Scientist: A histidine sits on a strand of our target, the Blastochloris head-tail adaptor protein, amid a site edged with charged residues.

The target sequence is MTAAADLSTRLVIEAPHEVPDGAGGVTRTFVDAGRLWAKLAPLAMDARVIADSSLGVLTHRATVRARAELSTAHRLRLGARRFRIRAVRDAGRFLELLLEEERG

The starting nanobody, numbered sequentially like the target, is EVQLLESGGGLVQPGGSLRLSCAASGRTLSDYVVGWFRQAPGKGREFVATIYWESGNAYYGDSVKGRFTISRDNSKNTAYLQMNSLRAEDTAVYYCAAVTIGKPGLYSEKSYDYWGQGTQVTVSS

Structure prediction before any mutation:
């Protein structure tokens, strides 16, 4: 069971943002939209094999307080480390986020 | 639900300054983007500025860059638009708008879910 005190990692929320390209179109980028506190944990190797589903290659799980606006359209960042949100699961007062850490 | 109320509009001479306020109620805005649009007579709503509430990242329309500054005060749950070097073409009704983070097209009025009723700004000699 996750308690609020276990949410000790501060992650940046990145939101998609369209920037006009000067030619009538847009370029889509991600921008710093705020912060959240999370319990960030790597997935065990056997859990990564189970996540060999339509969700891609999962590397981490994050637990955050429930919030309606957070979705798979967002990304999370810890310093230079970037995470795609592949699934958001309702867990009562919390959300469980299944994450794929981007390499490169 | 988020309710937005603009204030601070009025009559000002060219070259003058004015600060608009957008007071929000109903929710804290940490998960929101707040923006300003304006509508001159006979025209559609034009994007002016937007700010991600928590991060403070701000974006501006080309016609106002360098002259207008958007900001917010979390303790007052209020966004501001500081308008400097005002010109006749800035005459419009100014609307405050808000939406949760995650909408990518924040330069479009269609992306915003909550709107105030507007405050008139008139720039005239």
């Amino acid at each position: 069971m996750t308690a609020a005190a276990d949410l000790s990692t501060r992650l940046v929320i990145e939101a998609p943002h369209e920037v006009p390209d000067g030619a009538g179109g847009v370029t889509r980028t991600f921008v710093d939209a705020g912060r959240l506190w999370a319990k960030l944990a790597p997935l065990a190797m056997d859990a990564r094999v189970i996540a060999d589903s339509s969700l891609g290659v999962l590397t981490h799980r994050a637990t955050v307080r429930a919030r309606a606006e957070l979705s798979t359209a967002h990304r999370l960042r810890l310093g230079a480390r970037r995470f795609r949100i592949r699934a958001v699961r309702d867990a009562g007062r919390f959300l469980e986020l299944l994450l794929e850490e981007e390499r490169g | 639900e988020v309710q937005l109320l603009e204030s601070g509009g009025g009559l000002v001479q060219p070259g003058g300054s004015l600060r608009l306020s957008c007071a929000a109620s109903g929710r804290t805005l940490s998960d929101y983007v707040v923006g300003w649009f304006r509508q001159a007579p006979g025209k559609g709503r034009e994007f002016v500025a937007t700010i991600y509430w928590e991060s403070g990242n701000a974006y501006y329309g080309d016609s106002v860059k360098g002259r207008f500054t958007i900001s917010r005060d979390n303790s007052k749950n209020t966004a501001y638009l500081q308008m400097n070097s005002l010109r006749a073409e800035d005459t419009a009704v100014y609307y405050c708008a808000a939406v949760t983070i995650g909408k990518p097209g924040l330069y479009s009025e269609k992306s915003y879910d909550y709107w105030g009723q507007g405050t008139q700004v008139t720039v005239s000699s």

Colleague: That histidine is the target's H17. Every structure and outcome here is computed, not measured. Each round is compared with the template, our best design so far.

Scientist: How does P104F, in the binder's CDR3, compare with the template?

Colleague: It probably underperforms. P104 rests against the target's P16 and E18, with a backbone-to-backbone hydrogen bond to E18. With phenylalanine, no reliable pose emerges. Proline's compact ring restricts the backbone and may hold that bond in position.

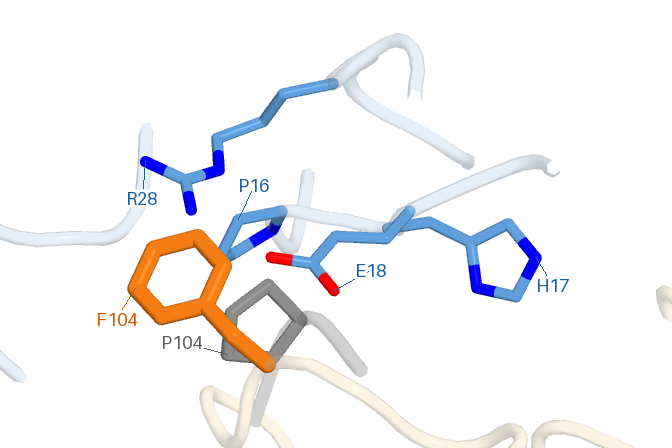
P104F near target P16, H17, E18 and R28, with the old side chain gray, the new one orange and target residues blue. Here and below, any dashes link polar atoms that lie close in one sampled model; the text follows the consensus of the predictions, so the two can differ.

Scientist: True or false: D31H in CDR1 with S55R in CDR2 would cost binding.

Colleague: True, the predicted loss is large. D31 forms a salt bridge with the target's R67, while S55 nestles against target D32 and A33, hydrogen-bonding to the D32 backbone. The variant cannot be placed confidently. Arginine may crowd that spot, but neither change can be blamed separately.

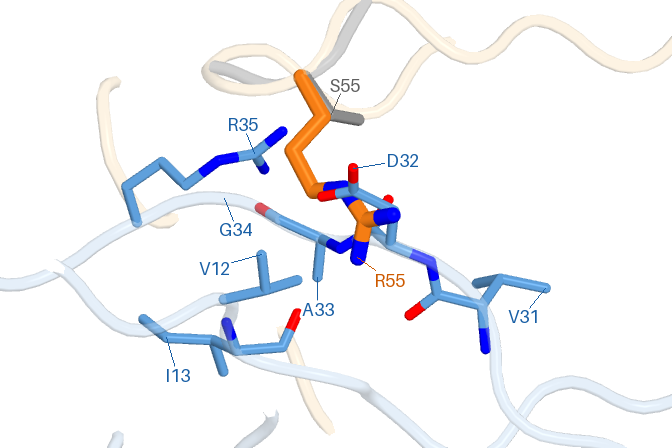
S55R, overlaid on the earlier pose, near target V31, D32 and A33.

Scientist: Can I order Y107K, in CDR3, without losing binding?

Colleague: No, binding likely drops sharply. Y107 lies against the target's E18 and P20, and the lysine variant has no dependable pose. Although its charge could complement E18, lysine probably cannot replace tyrosine's particular shape.

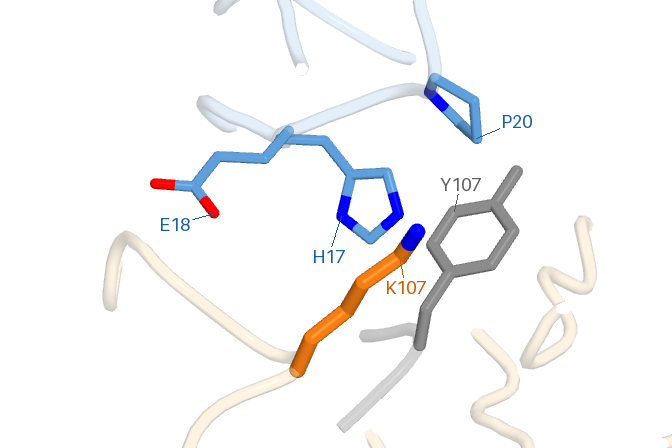
Y107K near target H17, E18 and P20.

Scientist: Does D31T bind more tightly or more loosely?

Colleague: More tightly, by prediction, so it enters the template. Aspartate pairs with the target's R67 but also sits against its negatively charged E69. Threonine gives up the salt bridge and still touches E69. Relieving that repulsion apparently outweighs the lost pairing.

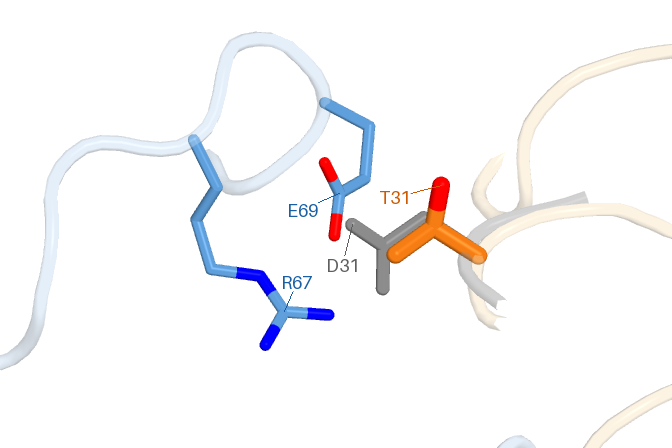
D31T near target R67 and E69.

Scientist: Is P104D neutral for binding?

Colleague: No, it is predicted to be very detrimental. Proline's fit against target P16 and E18 gives way to an uncertain pose. Aspartate presumably loosens the loop, as phenylalanine may, and could also repel E18.

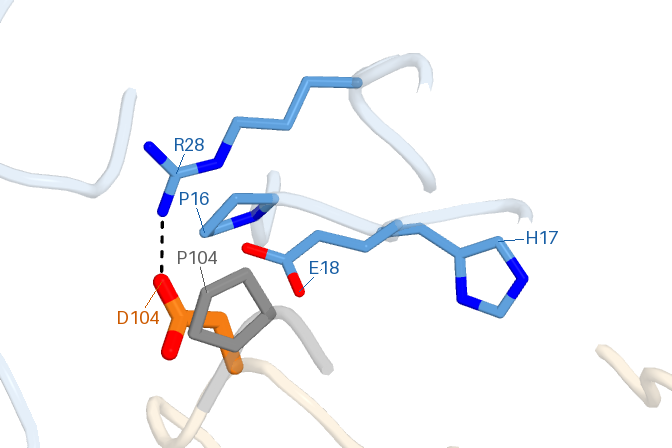
P104D near target P16, H17, E18 and R28.

Scientist: Evaluate Y59F in CDR2 together with K103S in CDR3.

Colleague: The pair probably outperforms the template, and both are kept. Y59 leans on the target's H17, whereas phenylalanine, lacking the hydroxyl, also reaches its hydrophobic V31. Position 103 only grazes target P16 either way. The added packing might help, but the credit cannot be divided.

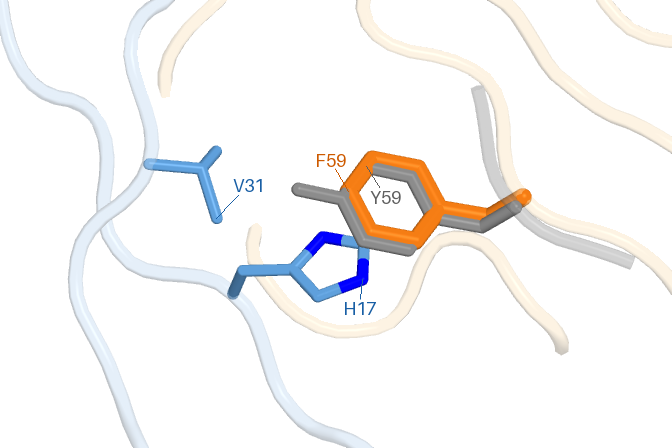
Y59F near target H17 and V31.

Scientist: True or false: L106I, in CDR3, would weaken binding.

Colleague: True, binding is predicted to fall. Leucine just brushes the target's H17, while isoleucine settles against it, as does the binder's Y107. These added contacts don't explain the loss, though branching near the backbone could strain the loop.

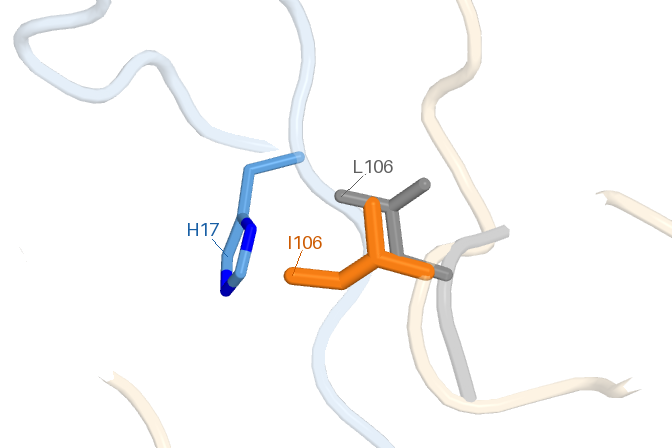
L106I near target H17.

Scientist: Is P104W safe to order?

Colleague: No, expect much weaker binding. Tryptophan still touches the target's P16 and E18 and reaches R28, but the backbone hydrogen bond to E18 disappears. With aromatic and acidic replacements all faring worse, proline's control of the backbone looks like the common factor.

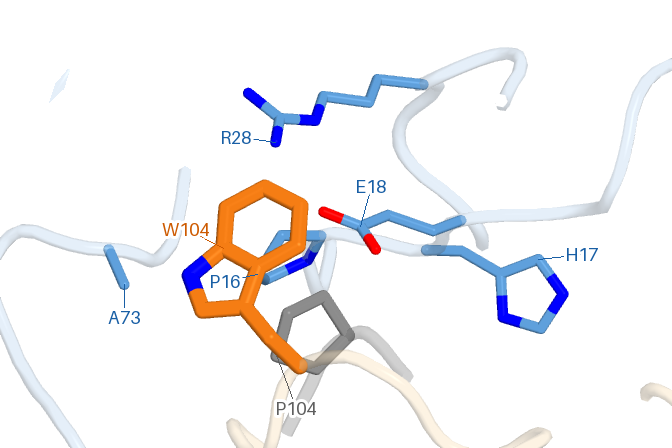
P104W near target P16, E18 and R28.

Scientist: Would Y107F tighten or loosen binding?

Colleague: Loosen it greatly, according to the prediction. Both rings rest on the target's P20, and the binder's L106 gains contact with target H17. The contacts leave this drop unexplained, but the only chemical difference is tyrosine's hydroxyl.

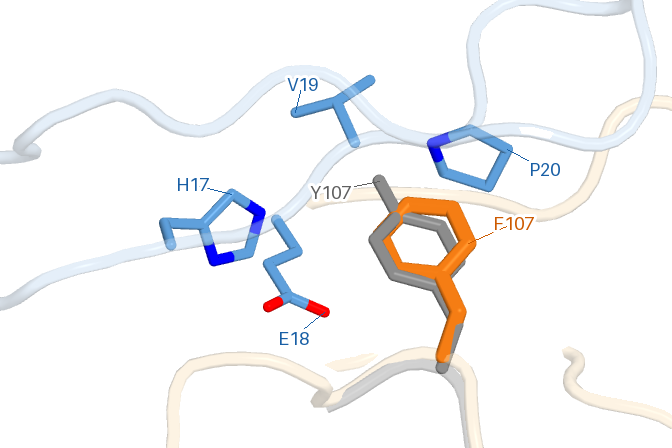
Y107F near target H17, E18, V19 and P20.

Scientist: Is S111G, in CDR3, a neutral change?

Colleague: No, it is predicted to be beneficial and joins the template. Neither residue touches the target consistently. However, the binder's Y107 now hydrogen-bonds to target H17 and packs against H17 and E18, while binder E54 loses its packing on target R35. Glycine's backbone freedom may let the loop seat Y107 better.

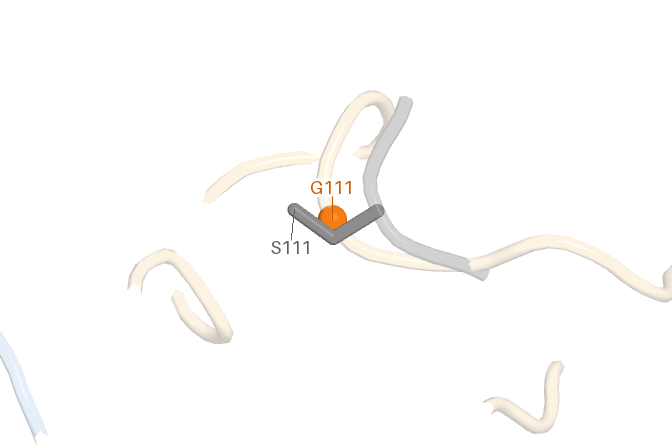
S111G, with no target residue close enough to draw.

Scientist: How does Y52F in CDR2, combined with G111S, compare?

Colleague: It probably underperforms by a wide margin. Y52 hydrogen-bonds to the target's H17 and covers V31 and A33. Phenylalanine keeps that packing and adds A15, but cannot make the bond. With serine back at 111, still away from the target, binder Y107 also loses its H17 bond and contact with E18 and V19. Both changes may contribute.

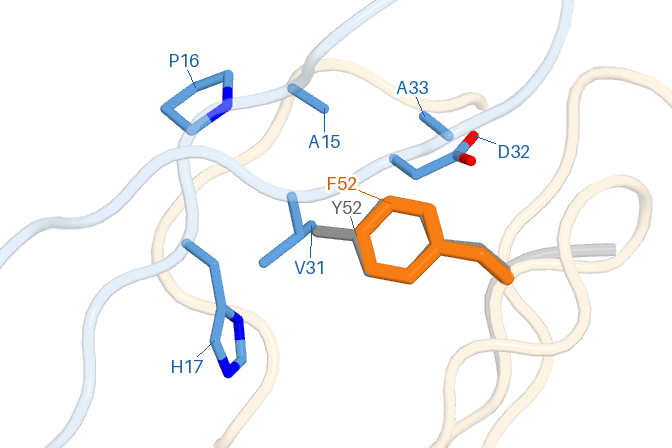
Y52F near target A15, H17, V31 and A33.

Scientist: True or false: G102S, in CDR3, would cost some binding.

Colleague: False, it is predicted to gain binding, and the template takes it. Glycine skims the target's A15, P16 and H74, and serine skims E69 and H74. Such faint contacts explain little, though serine might steady the loop.

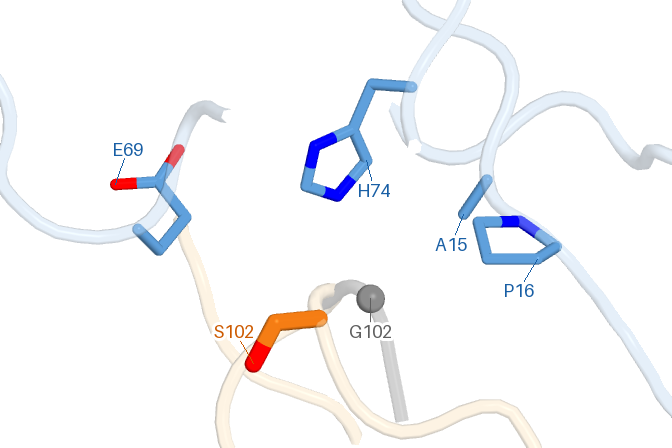
G102S near target A15, P16, E69 and H74.

Scientist: Can I order I101V, next door, without losing binding?

Colleague: No, binding likely drops. I101 spans the target's A33 and E69, and its backbone hydrogen-bonds to H74. Valine retains only E69, and the binder's T100 loses its own contact there. Isoleucine's extra carbon seems to help anchor this stretch.

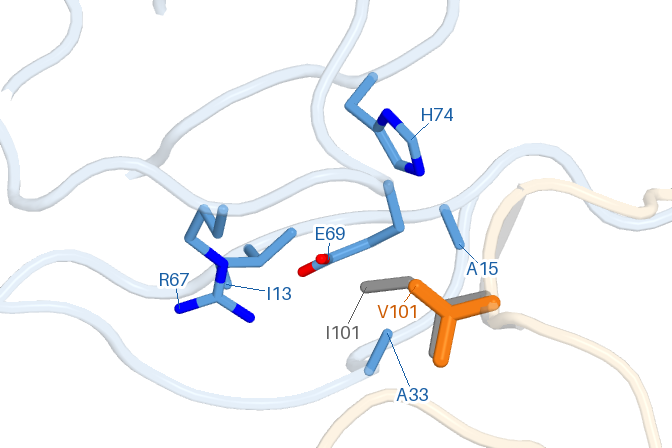
I101V near target A33, E69 and H74.

Scientist: Does Y52F with E54Q, both in CDR2, bind more tightly or more loosely?

Colleague: Far more loosely, the prediction says. In the template, Y52 bonds to target H17, while E54 lies along target G34 and R35, hydrogen-bonding to the R35 backbone. The variant yields no trustworthy pose. The missing hydroxyl is again a suspect, but so is the lost negative charge beside an arginine.

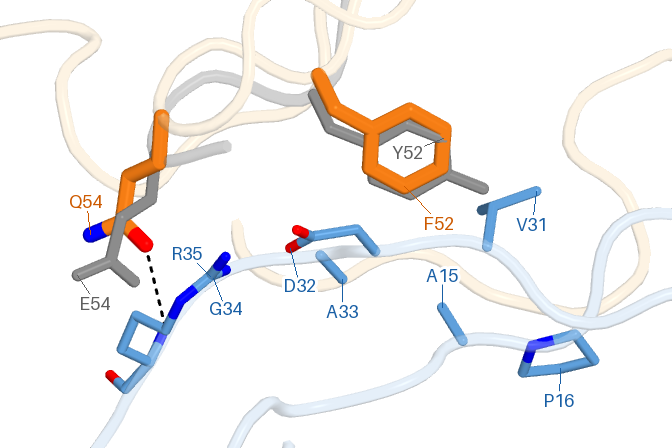
Y52F and E54Q near target V31, A33, G34 and R35.

Scientist: Is Y107R neutral?

Colleague: No, it is predicted to be highly detrimental. Y107 now bonds to the target's H17 and lies across H17, E18 and P20, whereas arginine leaves the pose unresolved. Taken with lysine and phenylalanine, this suggests the position needs ring and hydroxyl together.

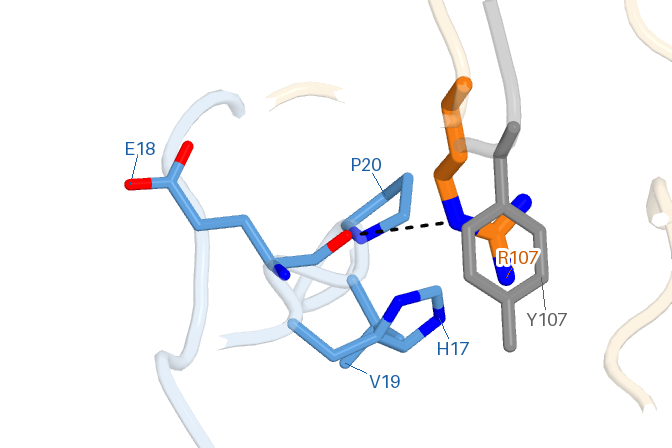
Y107R near target H17, E18, V19 and P20.

Scientist: Evaluate Y52N against the template.

Colleague: It probably falls far short. Tyrosine bonds to target H17 while covering V31 and A33, and asparagine gives no convincing pose. It can hydrogen-bond, but is probably too short to do either job. Like phenylalanine, it lacks a hydroxyl held out on a ring.

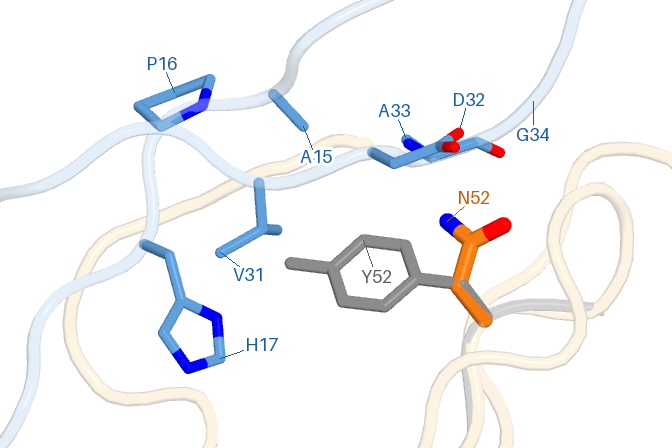
Y52N, overlaid on the earlier pose, near target H17, V31 and A33.

Scientist: True or false: N57S, in CDR2, would cost binding.

Colleague: False, predicted binding is about the same, and the template keeps N57. Both side chains are small and polar, and either residue hydrogen-bonds to the target's D32 backbone. The binder's E54 gains a salt bridge with target R10, without evident benefit.

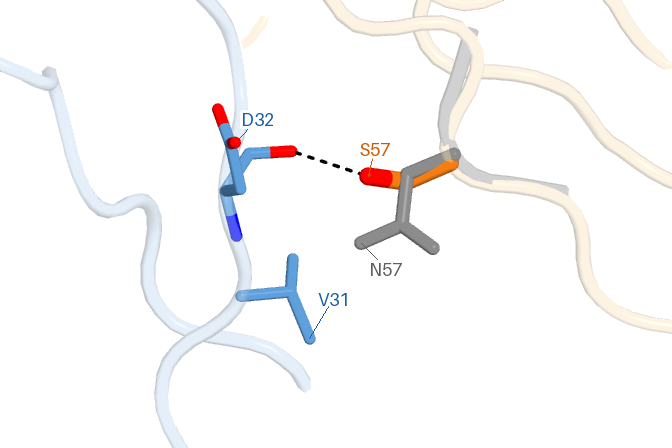
N57S near target V31 and D32.

Scientist: Which design is best overall?

Colleague: The one carrying D31T, Y59F, G102S, K103S and S111G. It has a confidently modelled interface and is predicted to bind far better than the start.

Its sequence is EVQLLESGGGLVQPGGSLRLSCAASGRTLSTYVVGWFRQAPGKGREFVATIYWESGNAFYGDSVKGRFTISRDNSKNTAYLQMNSLRAEDTAVYYCAAVTISSPGLYSEKGYDYWGQGTQVTVSS

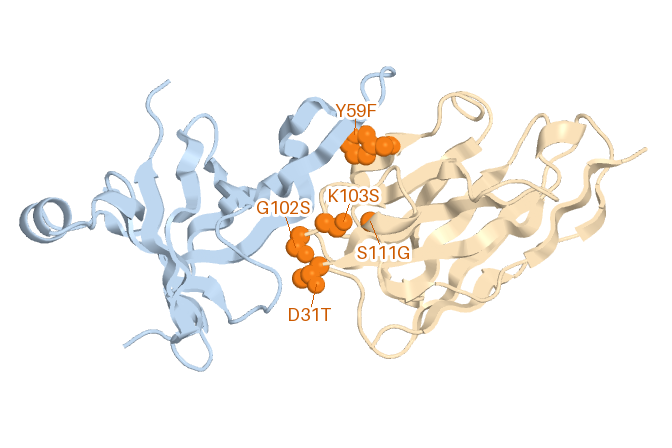
The final complex, with the target pale blue, the binder pale orange and side chains that differ from the start as orange spheres.

Scientist: What does this target want from a binder?

Colleague: The predictions favor binder tyrosines at 52 and 107, both hydrogen-bonded to target H17, with their rings against V31 and A33, and E18 and P20, respectively. They favor proline at 104 for the backbone bond to target E18, isoleucine at 101 to reach target A33, and uncharged threonine at 31 beside target E69.

In CDR2, the favored design keeps E54 and S55 along the target's backbone, and accepts asparagine or serine at 57. Its F59 and S103 are supported only as a pair. Within CDR3, the predictions prefer serine at 102, leucine at 106 and glycine at 111, perhaps for loop shape.

They argue against stripping the hydroxyl from Y52 or Y107, trading those rings for polar or charged side chains, shortening I101, or putting bulk or acid at 104, even when a replacement touches more of the target.